The target was a bacterial pyridoxamine 5'-phosphate oxidase N-terminal domain-containing protein, possibly represented here by a single domain.

Target sequence: MNRTLDEIKAAVWAHFRPGQCVYLATAEGEQPRVRPITLLNLEEKFWIATSPRSAKARQILRNPSVEFCYPLTETCGNGYIRVSGIATITRDADVIERIGNQIPFLNEHWEGTQDPNFCLIRITRVEIEYLEPGVMLPHTFIV

Starting minibinder sequence: MEKRLVAIRILRERFDPDIGQWYLRVLLMFRFRDENGEEKLLVAVWRVYFDPEDDESKAVLVSANVRDPNFPYVRRA

In silico complex, binder last:
């Protein structure tokens, strides 16, 4: 496999257009909590839209370490994209408005970006483990 | 003993034949110093049976073992 890091990164990004259902793991005290969520790739950054009163939002406030996993299934085999990082609730009103208005399903769940039930989470300090379907060893890298 | 979560890893899905449900294996890894001042990792393996609703996932501890701080917990490379 003679792919460059940039080509591998581009392959990873191609899986998230514009949103993807993934498993998100958070910590509550010393135990994990996992739920499916829609992971959003907007402006080549990872975001989550949720309720500020959700368990995941409270867990992230107490411990921002997270990982999400996007399983990959193809005819040649199974793989995955695992992404670990730091989850932060977005407070910047300009960012909330700009990013929130790019969310395809915003108005299905919220009355615009100013809805008090709209909570926008950014995942930063991203480390990615990408196992291509049919390949024995994953690629690992930082974004 | 004061410990700090340093990694969460979601491992492969598995089927639990006893209850007929799928679960995820999830690792939590904590860094701490033991009674001799040596750095160690506590690696806790959990089964997580998830519910589509945020508040209803169930986690069952499978094991918790102390490992060398060089344990490859960050990446599977």
């Amino acid at each position: 496999m003679n792919r460059t890091l940039d080509e591998i990164k581009a392959a990873v990004w191609a899986h998230f257009r514009p949103g993807q259902c993934v498993y998100l793991a958070t910590a509550e005290g010393e135990q994990p909590r996992v739920r499916p969520i829609t992971l959003l790739n907007l402006e080549e950054k990872f975001w989550i839209a949720t309720s500020p009163r959700s368990a995941k939002a409270r867990q992230i406030l107490r411990n921002p370490s997270v990982e999400f996993c996007y399983p990959l299934t193809e005819t040649c085999g199974n793989g995955y994209i695992r992404v670990s990082g730091i989850a932060t609730i977005t407070r910047d009103a300009d960012v909330i408005e700009r990013i929130g208005n790019q969310i395809p399903f915003l108005n299905e769940h919220w009355e615009g970006t100013q809805d008090p039930n709209f909570c926008l989470i950014r995942i930063t300090r991203v480390e990615i483990e990408y196992l291509e379907p049919g390949v024995m060893l994953p690629h690992t890298f930082i974004v | 003993m004061e410990k700090r979560l340093v990694a969460i890893r979601i491992l492969r899905e598995r089927f639990d034949p006893d209850i007929g449900q799928w679960y995820l294996r999830v690792l939590l890894m904590f860094r701490f110093r033991d009674e001799n001042g040596e750095e160690k990792l506590l690696v806790a393996v959990w089964r997580v049976y998830f519910d589509p609703e945020d508040d209803e996932s169930k986690a069952v501890l499978v094991s918790a073992n102390v490992r060398d701080p060089n344990f490859p917990y960050v990446r599977r490379a």

The structures and binding outcomes described here were all predicted by computation, and none was measured.

Step 1 introduced D51N into the starting design, the first template, at a binder loop residue with no stable target contact. Computed binding was essentially unchanged, and the template was kept. N51 also stayed clear of the target, and a salt bridge from binder R75 to target E127 disappeared at no evident cost.

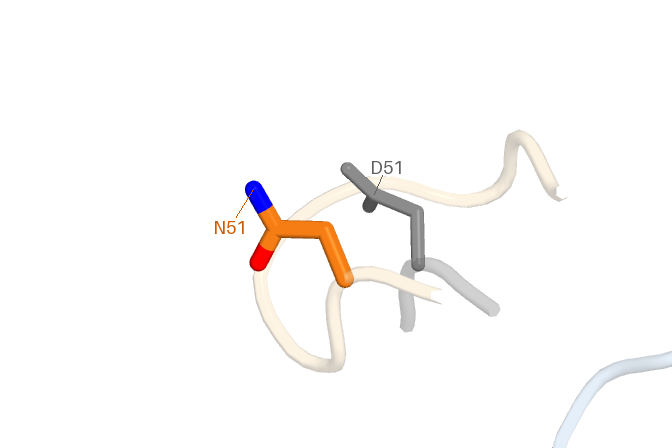
D51N, with no target residue near enough to draw; close-ups show the old side chain in gray, the new in orange and target residues in blue. Only one of the repeated predictions is pictured each time, with dashes for its possible hydrogen bonds; the text counts only contacts that most of the models share.

In step 2, L28K replaced a leucine on the binder's second strand that lay against target Q31 and P32. The variant came out far behind in the prediction and was discarded. The model could not place it reliably, probably because a charged, flexible lysine was a poor substitute for leucine beside the nonpolar proline ring.

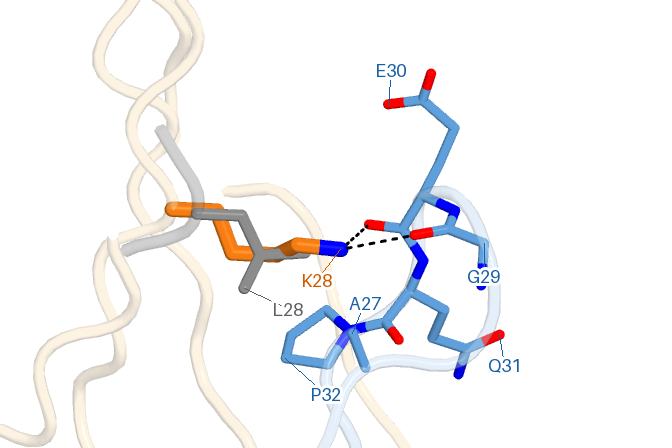
L28K beside target A27, G29, E30, Q31 and P32.

Step 3 tested L5F on the first strand, where the leucine only grazed target A27, N63 and S65. Computed binding went up, and this variant became the template. F5 rested fully against those same residues, suggesting that the larger ring filled space that leucine had left open. Binder F50 also reached target V34, and binder D55 paired with target R35.

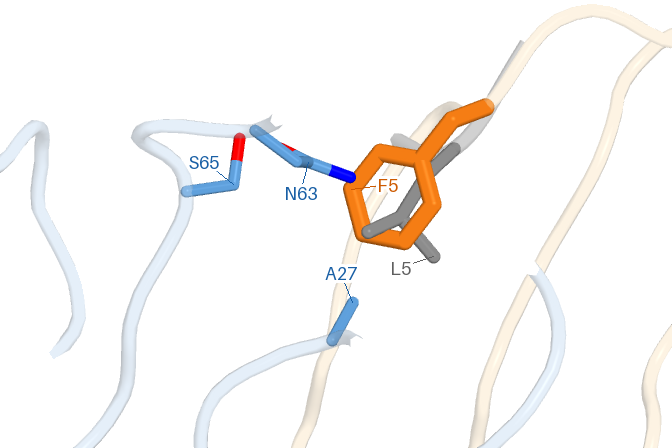
L5F with target A27, N63 and S65.

Step 4 combined R9V and L28I. Binder R9 had formed salt bridges with target E67 and E127, while L28 had covered target E30, Q31 and P32. The result was a much poorer predicted binder and was set aside. V9 still touched E67 but could not pair with its charge, and the β-branched I28 merely brushed its site. Either loss could have been responsible.

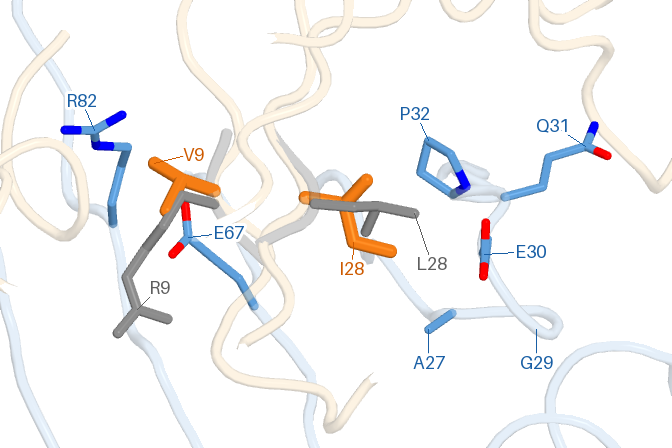
R9V and L28I with target A27, G29 to P32, E67 and R82.

R9H, I10E, L24Y and W46H made up step 5. Besides the salt bridges of R9, these positions had supplied nonpolar contacts: I10 with target A25 and E67 to C69, L24 with target Y23 and V34, and W46 with target Q31 and P32. By the model, the variant was far less likely to bind, and it was dropped. No dependable complex emerged. Putting glutamate on a largely nonpolar patch beside the target's acidic E67 was one plausible cause, though no mutation was isolated.

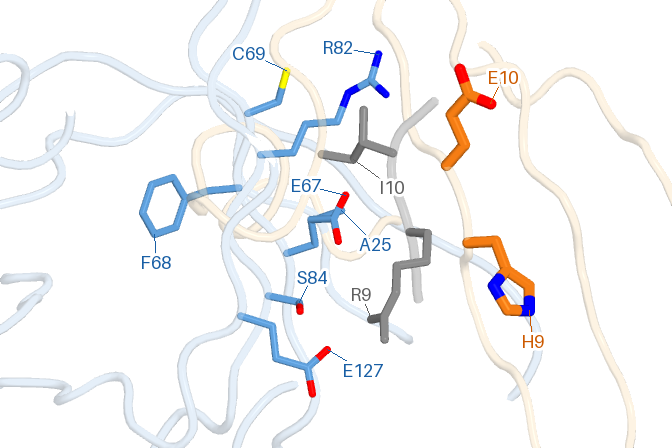
R9H and I10E, overlaid on the template's pose, with target A25, E67 to C69, R82, S84 and E127.

Step 6 reversed a charge with K58E, at a loop residue that did not consistently touch the target. The prediction was about level with the template, which was retained. E58 likewise found no partner, consistent with charge mattering little there.

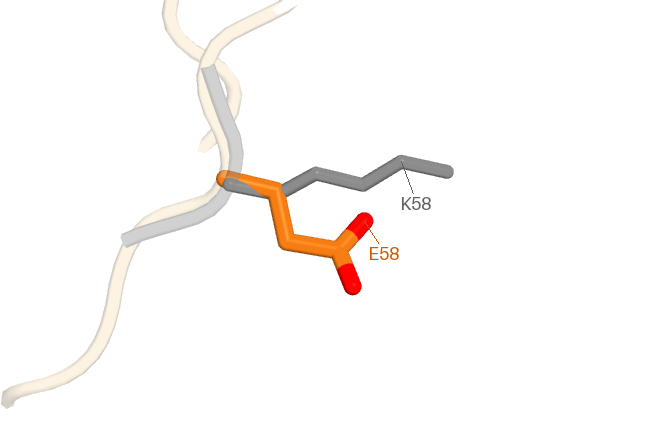
K58E, with no target residue within drawing range.

In step 7, R75N and R76V altered the binder's C-terminal tail. R75 had only skimmed target E127, whereas R76 had formed salt bridges with target E67 and E129 and lain along E127, I128 and T140. Computed binding fell sharply, so neither mutation was kept. Both new residues lacked lasting contacts, and binder R9 now sat near the like-charged target R82. The tail had probably lost the positive charge that suited this acidic patch.

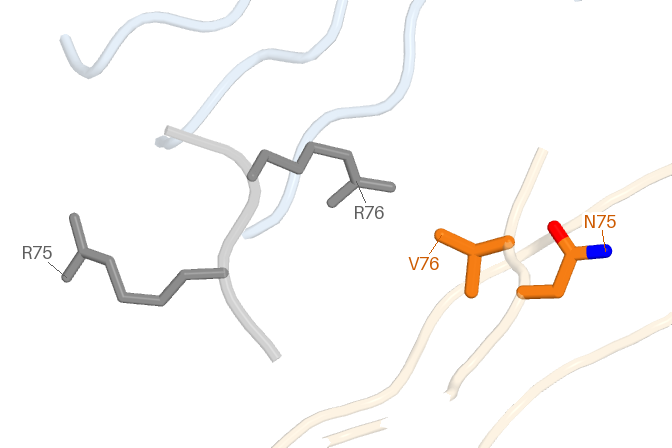
R75N and R76V, with the template overlaid on the variant's pose and no target residue near enough to draw.

Step 8 made L24P, at a second-strand leucine that contacted target Y23 and V34. This design was greatly inferior by the score and was rejected. Its position on the target was uncertain. Proline lacks a backbone amide hydrogen and fits poorly within strands, so it may have disturbed the binder's sheet as well as removing the leucine's contacts.

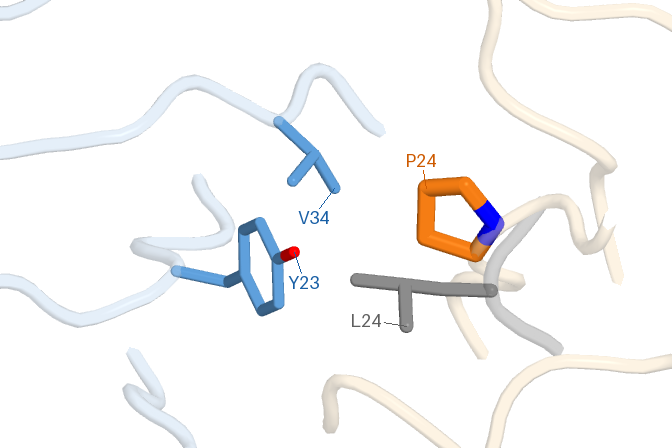
L24P, overlaid on the template's pose, with target Y23 and V34.

Step 9 applied R76Y alone, exchanging the arginine that paired with target E67 and E129. The variant came out behind in the prediction, and the template stood. Y76 made a backbone hydrogen bond to target R82, while binder R75 took over the salt bridges to both glutamates. That replacement may explain why the setback was smaller than in step 7.

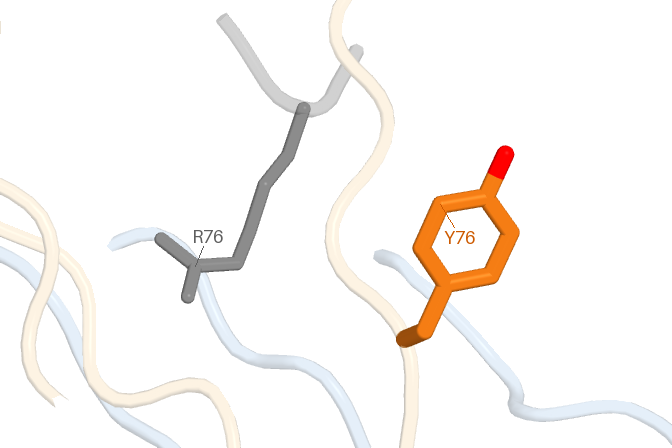
R76Y, with the template overlaid on the variant's pose and no target residue within drawing range.

In step 10, S57L changed a loop serine that hydrogen-bonded to target R33 through its backbone and also to the backbone of target V34. Computed binding dropped steeply, and the mutation was not adopted. No convincing bound arrangement was found. Leucine has no hydroxyl to offer, and its bulk probably crowded a loop lying close to the target's main chain.

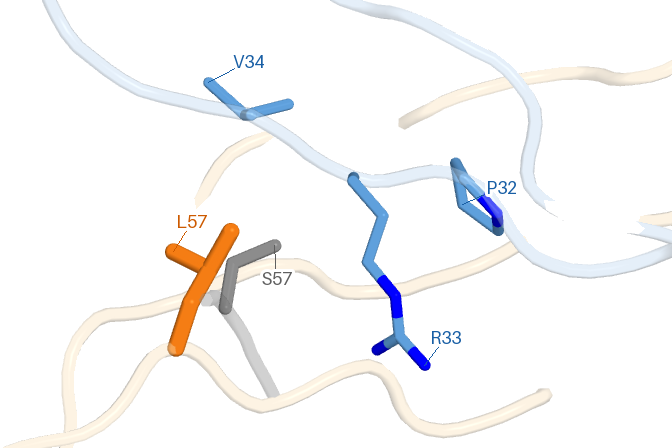
S57L, overlaid on the template's pose, with target P32, R33 and V34.

Step 11 paired F50M with P72K. Binder F50 had rested on target Y23, V34 and P36, and P72 had made no persistent contact. This was a better predicted binder and became the template. M50 kept Y23 and V34 but released P36, and K72 remained free. Nearby, binder D51 gained a backbone-to-backbone hydrogen bond with target V34, and binder V48 reached target R33. Flexible methionine may have let the loop settle closer, although an indirect contribution from P72K could not be excluded.

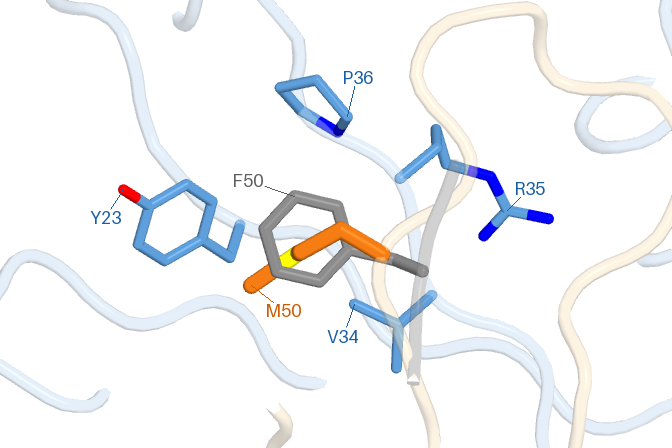
F50M with target Y23, V34, R35 and P36.

Step 12 tested F5V, replacing the ring that covered target A27, N63 and S65. The model made this variant much less likely to bind, and F5 was retained. V5 reached only A27, and binder L28 lost its contact with target E30. Together with step 3, this suggested that position 5 needed enough reach to span the patch.

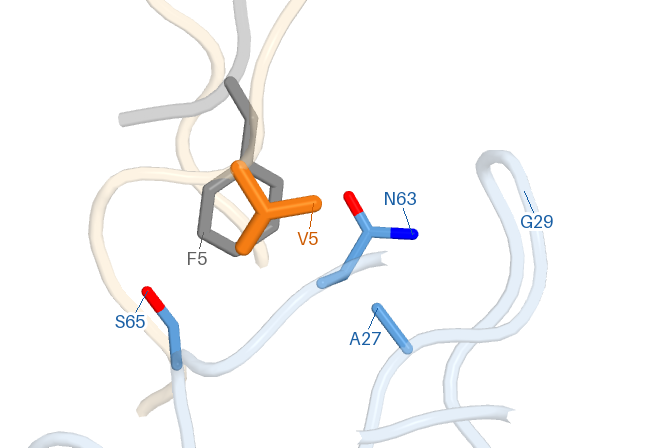
F5V with target A27, G29, N63 and S65.

Step 13 brought together F5M, W46H, M50R and R75N. F5 had occupied the patch just described, W46 had lain on target Q31 and P32, and M50 on target Y23 and V34. In this template, R75 formed the salt bridges to target E67 and E129. The combination finished far behind in the prediction and was discarded. M5 preserved the contacts of F5, and H46 kept P32 while hydrogen-bonding to the backbone of target E30. R50, however, moved to target P36, and N75 made only glancing contact. Lost nonpolar packing and lost charge pairing were both plausible causes.

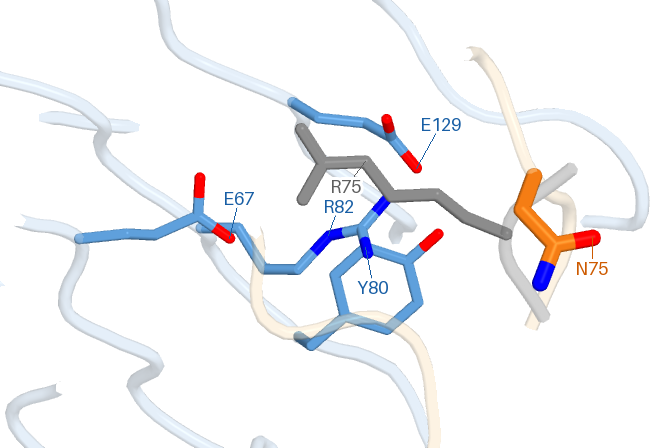
R75N with target E67, Y80, R82 and E129.

Step 14 comprised F5W, L28I, D55M and A59Q. F5 had covered target A27, N63 and S65, and L28 target E30 to P32, while D55 had just grazed target A55 and A59 had sat against target P32. Computed binding went down markedly, leaving the template in place. The model gave no trustworthy complex from which to read a cause. Larger residues at 5 and 59 might have crowded the interface, and L28I had also been present in step 4.

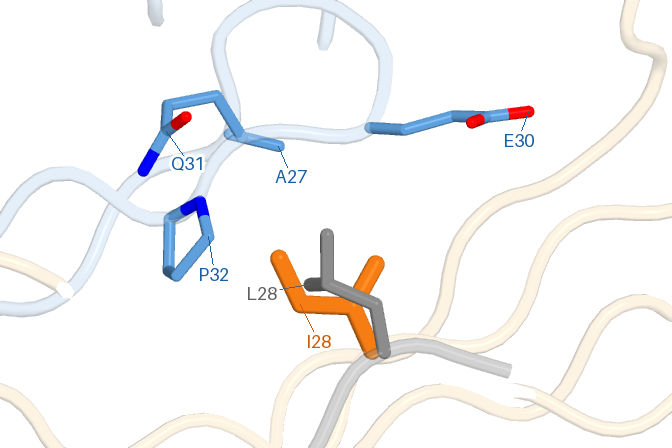
L28I with target A27, E30, Q31 and P32.

Step 15 introduced E13I, I19R, M29Q and V74R. Only E13 had engaged the target consistently, touching P71 and forming a salt bridge with R82. The variant was superior by the score, and all four mutations entered the template. I13 gave up the salt bridge but lay against target Y23 and P71, whose rings suit a nonpolar partner. The other new residues stayed off the target. E13I thus offered the most direct explanation, but it was not tested alone.

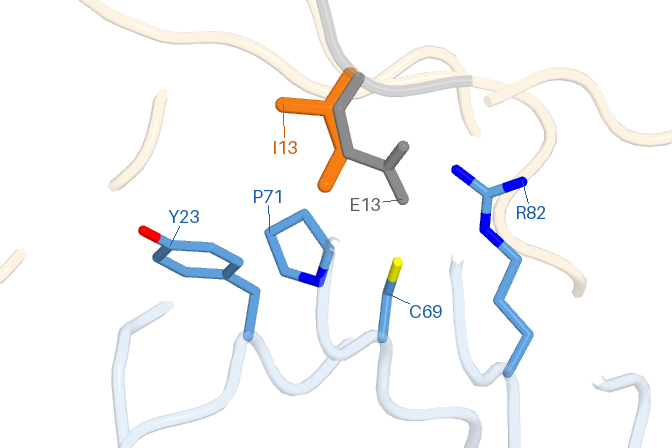
E13I with target Y23, C69, P71 and R82.

In step 16, I8L, I13V, L28A and D51R were made together. I8 had contacted target A25, T26, S65 and V66, I13 target Y23 and P71, and L28 target E30 to P32, while D51 had bonded to the backbone of target V34. A far poorer predicted binder resulted and was rejected. L8 kept only A25 and T26, V13 shifted to target C69, A28 scarcely reached E30, and R51 lost the backbone bond. The combined thinning of the interface probably accounted for the decline.

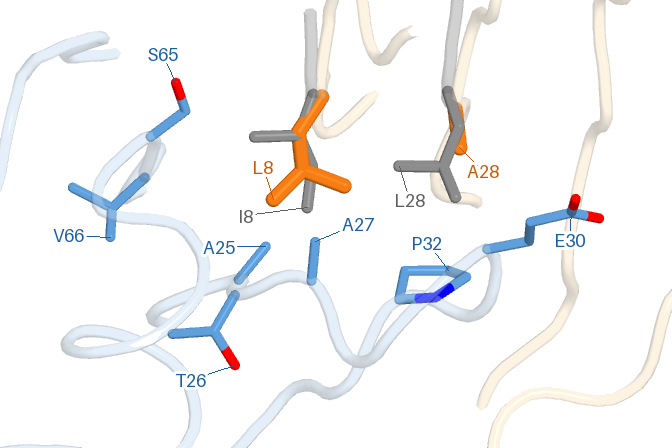
I8L and L28A with target A25 to A27, E30, P32, S65 and V66.

Step 17 combined L24F and R75N. L24 had touched target V34, and R75 had paired with target E67 and E129 while lying against Y80 and R82. The design came out far behind in the prediction and was not kept. F24 added contact with target Y23, but N75 disengaged, binder I13 left Y23, and the backbone bond from binder D51 to V34 was lost. Removal of the tail's salt bridges was a likely cause, though crowding by F24 may have contributed.

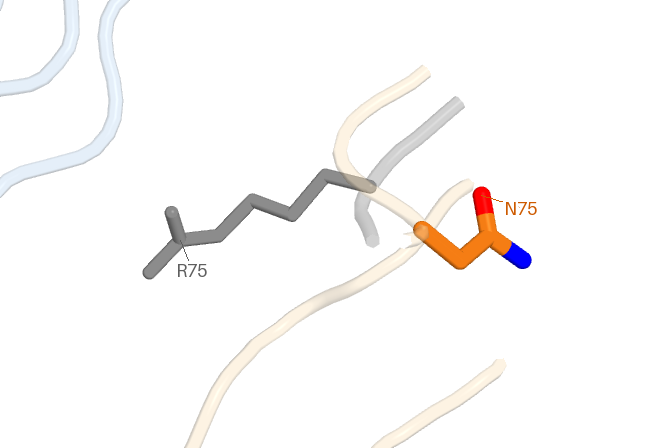
R75N, with the template overlaid on the variant's pose and no target residue near enough to draw.

The best design overall was the template from step 15, carrying L5F, E13I, I19R, M29Q, F50M, P72K and V74R. It was a far better predicted binder than the starting design, and its interface was modelled with confidence.

Final sequence: MEKRFVAIRILRIRFDPDRGQWYLRVLLQFRFRDENGEEKLLVAVWRVYMDPEDDESKAVLVSANVRDPNFKYRRRA

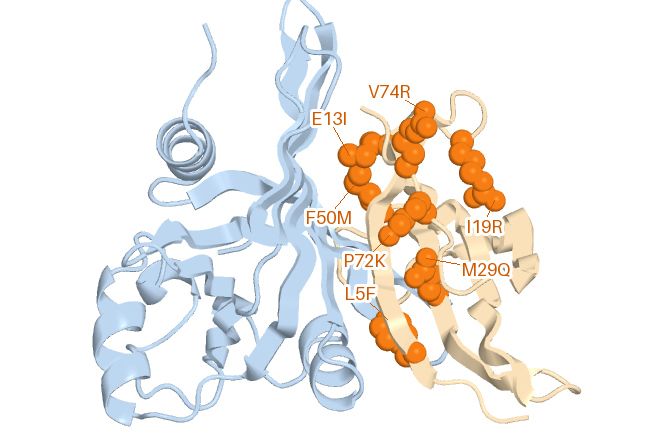
The final complex, with the target in pale blue, the binder in pale orange and side chains that differ from the start as orange spheres.

Overall, the predictions favored nonpolar side chains along the binder's strands. These included phenylalanine at 5 over target A27, N63 and S65, and isoleucines at 8, 10 and 13 across target A25, S65 to C69, Y23 and P71. Binder V26, L28, W46 and V48 surrounded target P32, while L24 and M50 covered target V34. Support was most direct for F5 and L28, which were mutated singly.

Around this core, the model favored arginine at binder position 9 and in the tail at 75 or 76, facing the target's acidic patch at E67 and E129. It also preferred the small, hydrogen-bonding S57 against target R33 and V34, with binder D54 pairing nearby with target R35 and K56. The changes it disfavored were a short side chain at 5, proline at 24, lysine at 28, leucine at 57 and loss of the tail's salt-bridging arginine. Every variant carrying R75N or L28I also fared much worse in the prediction, though neither mutation was tested alone.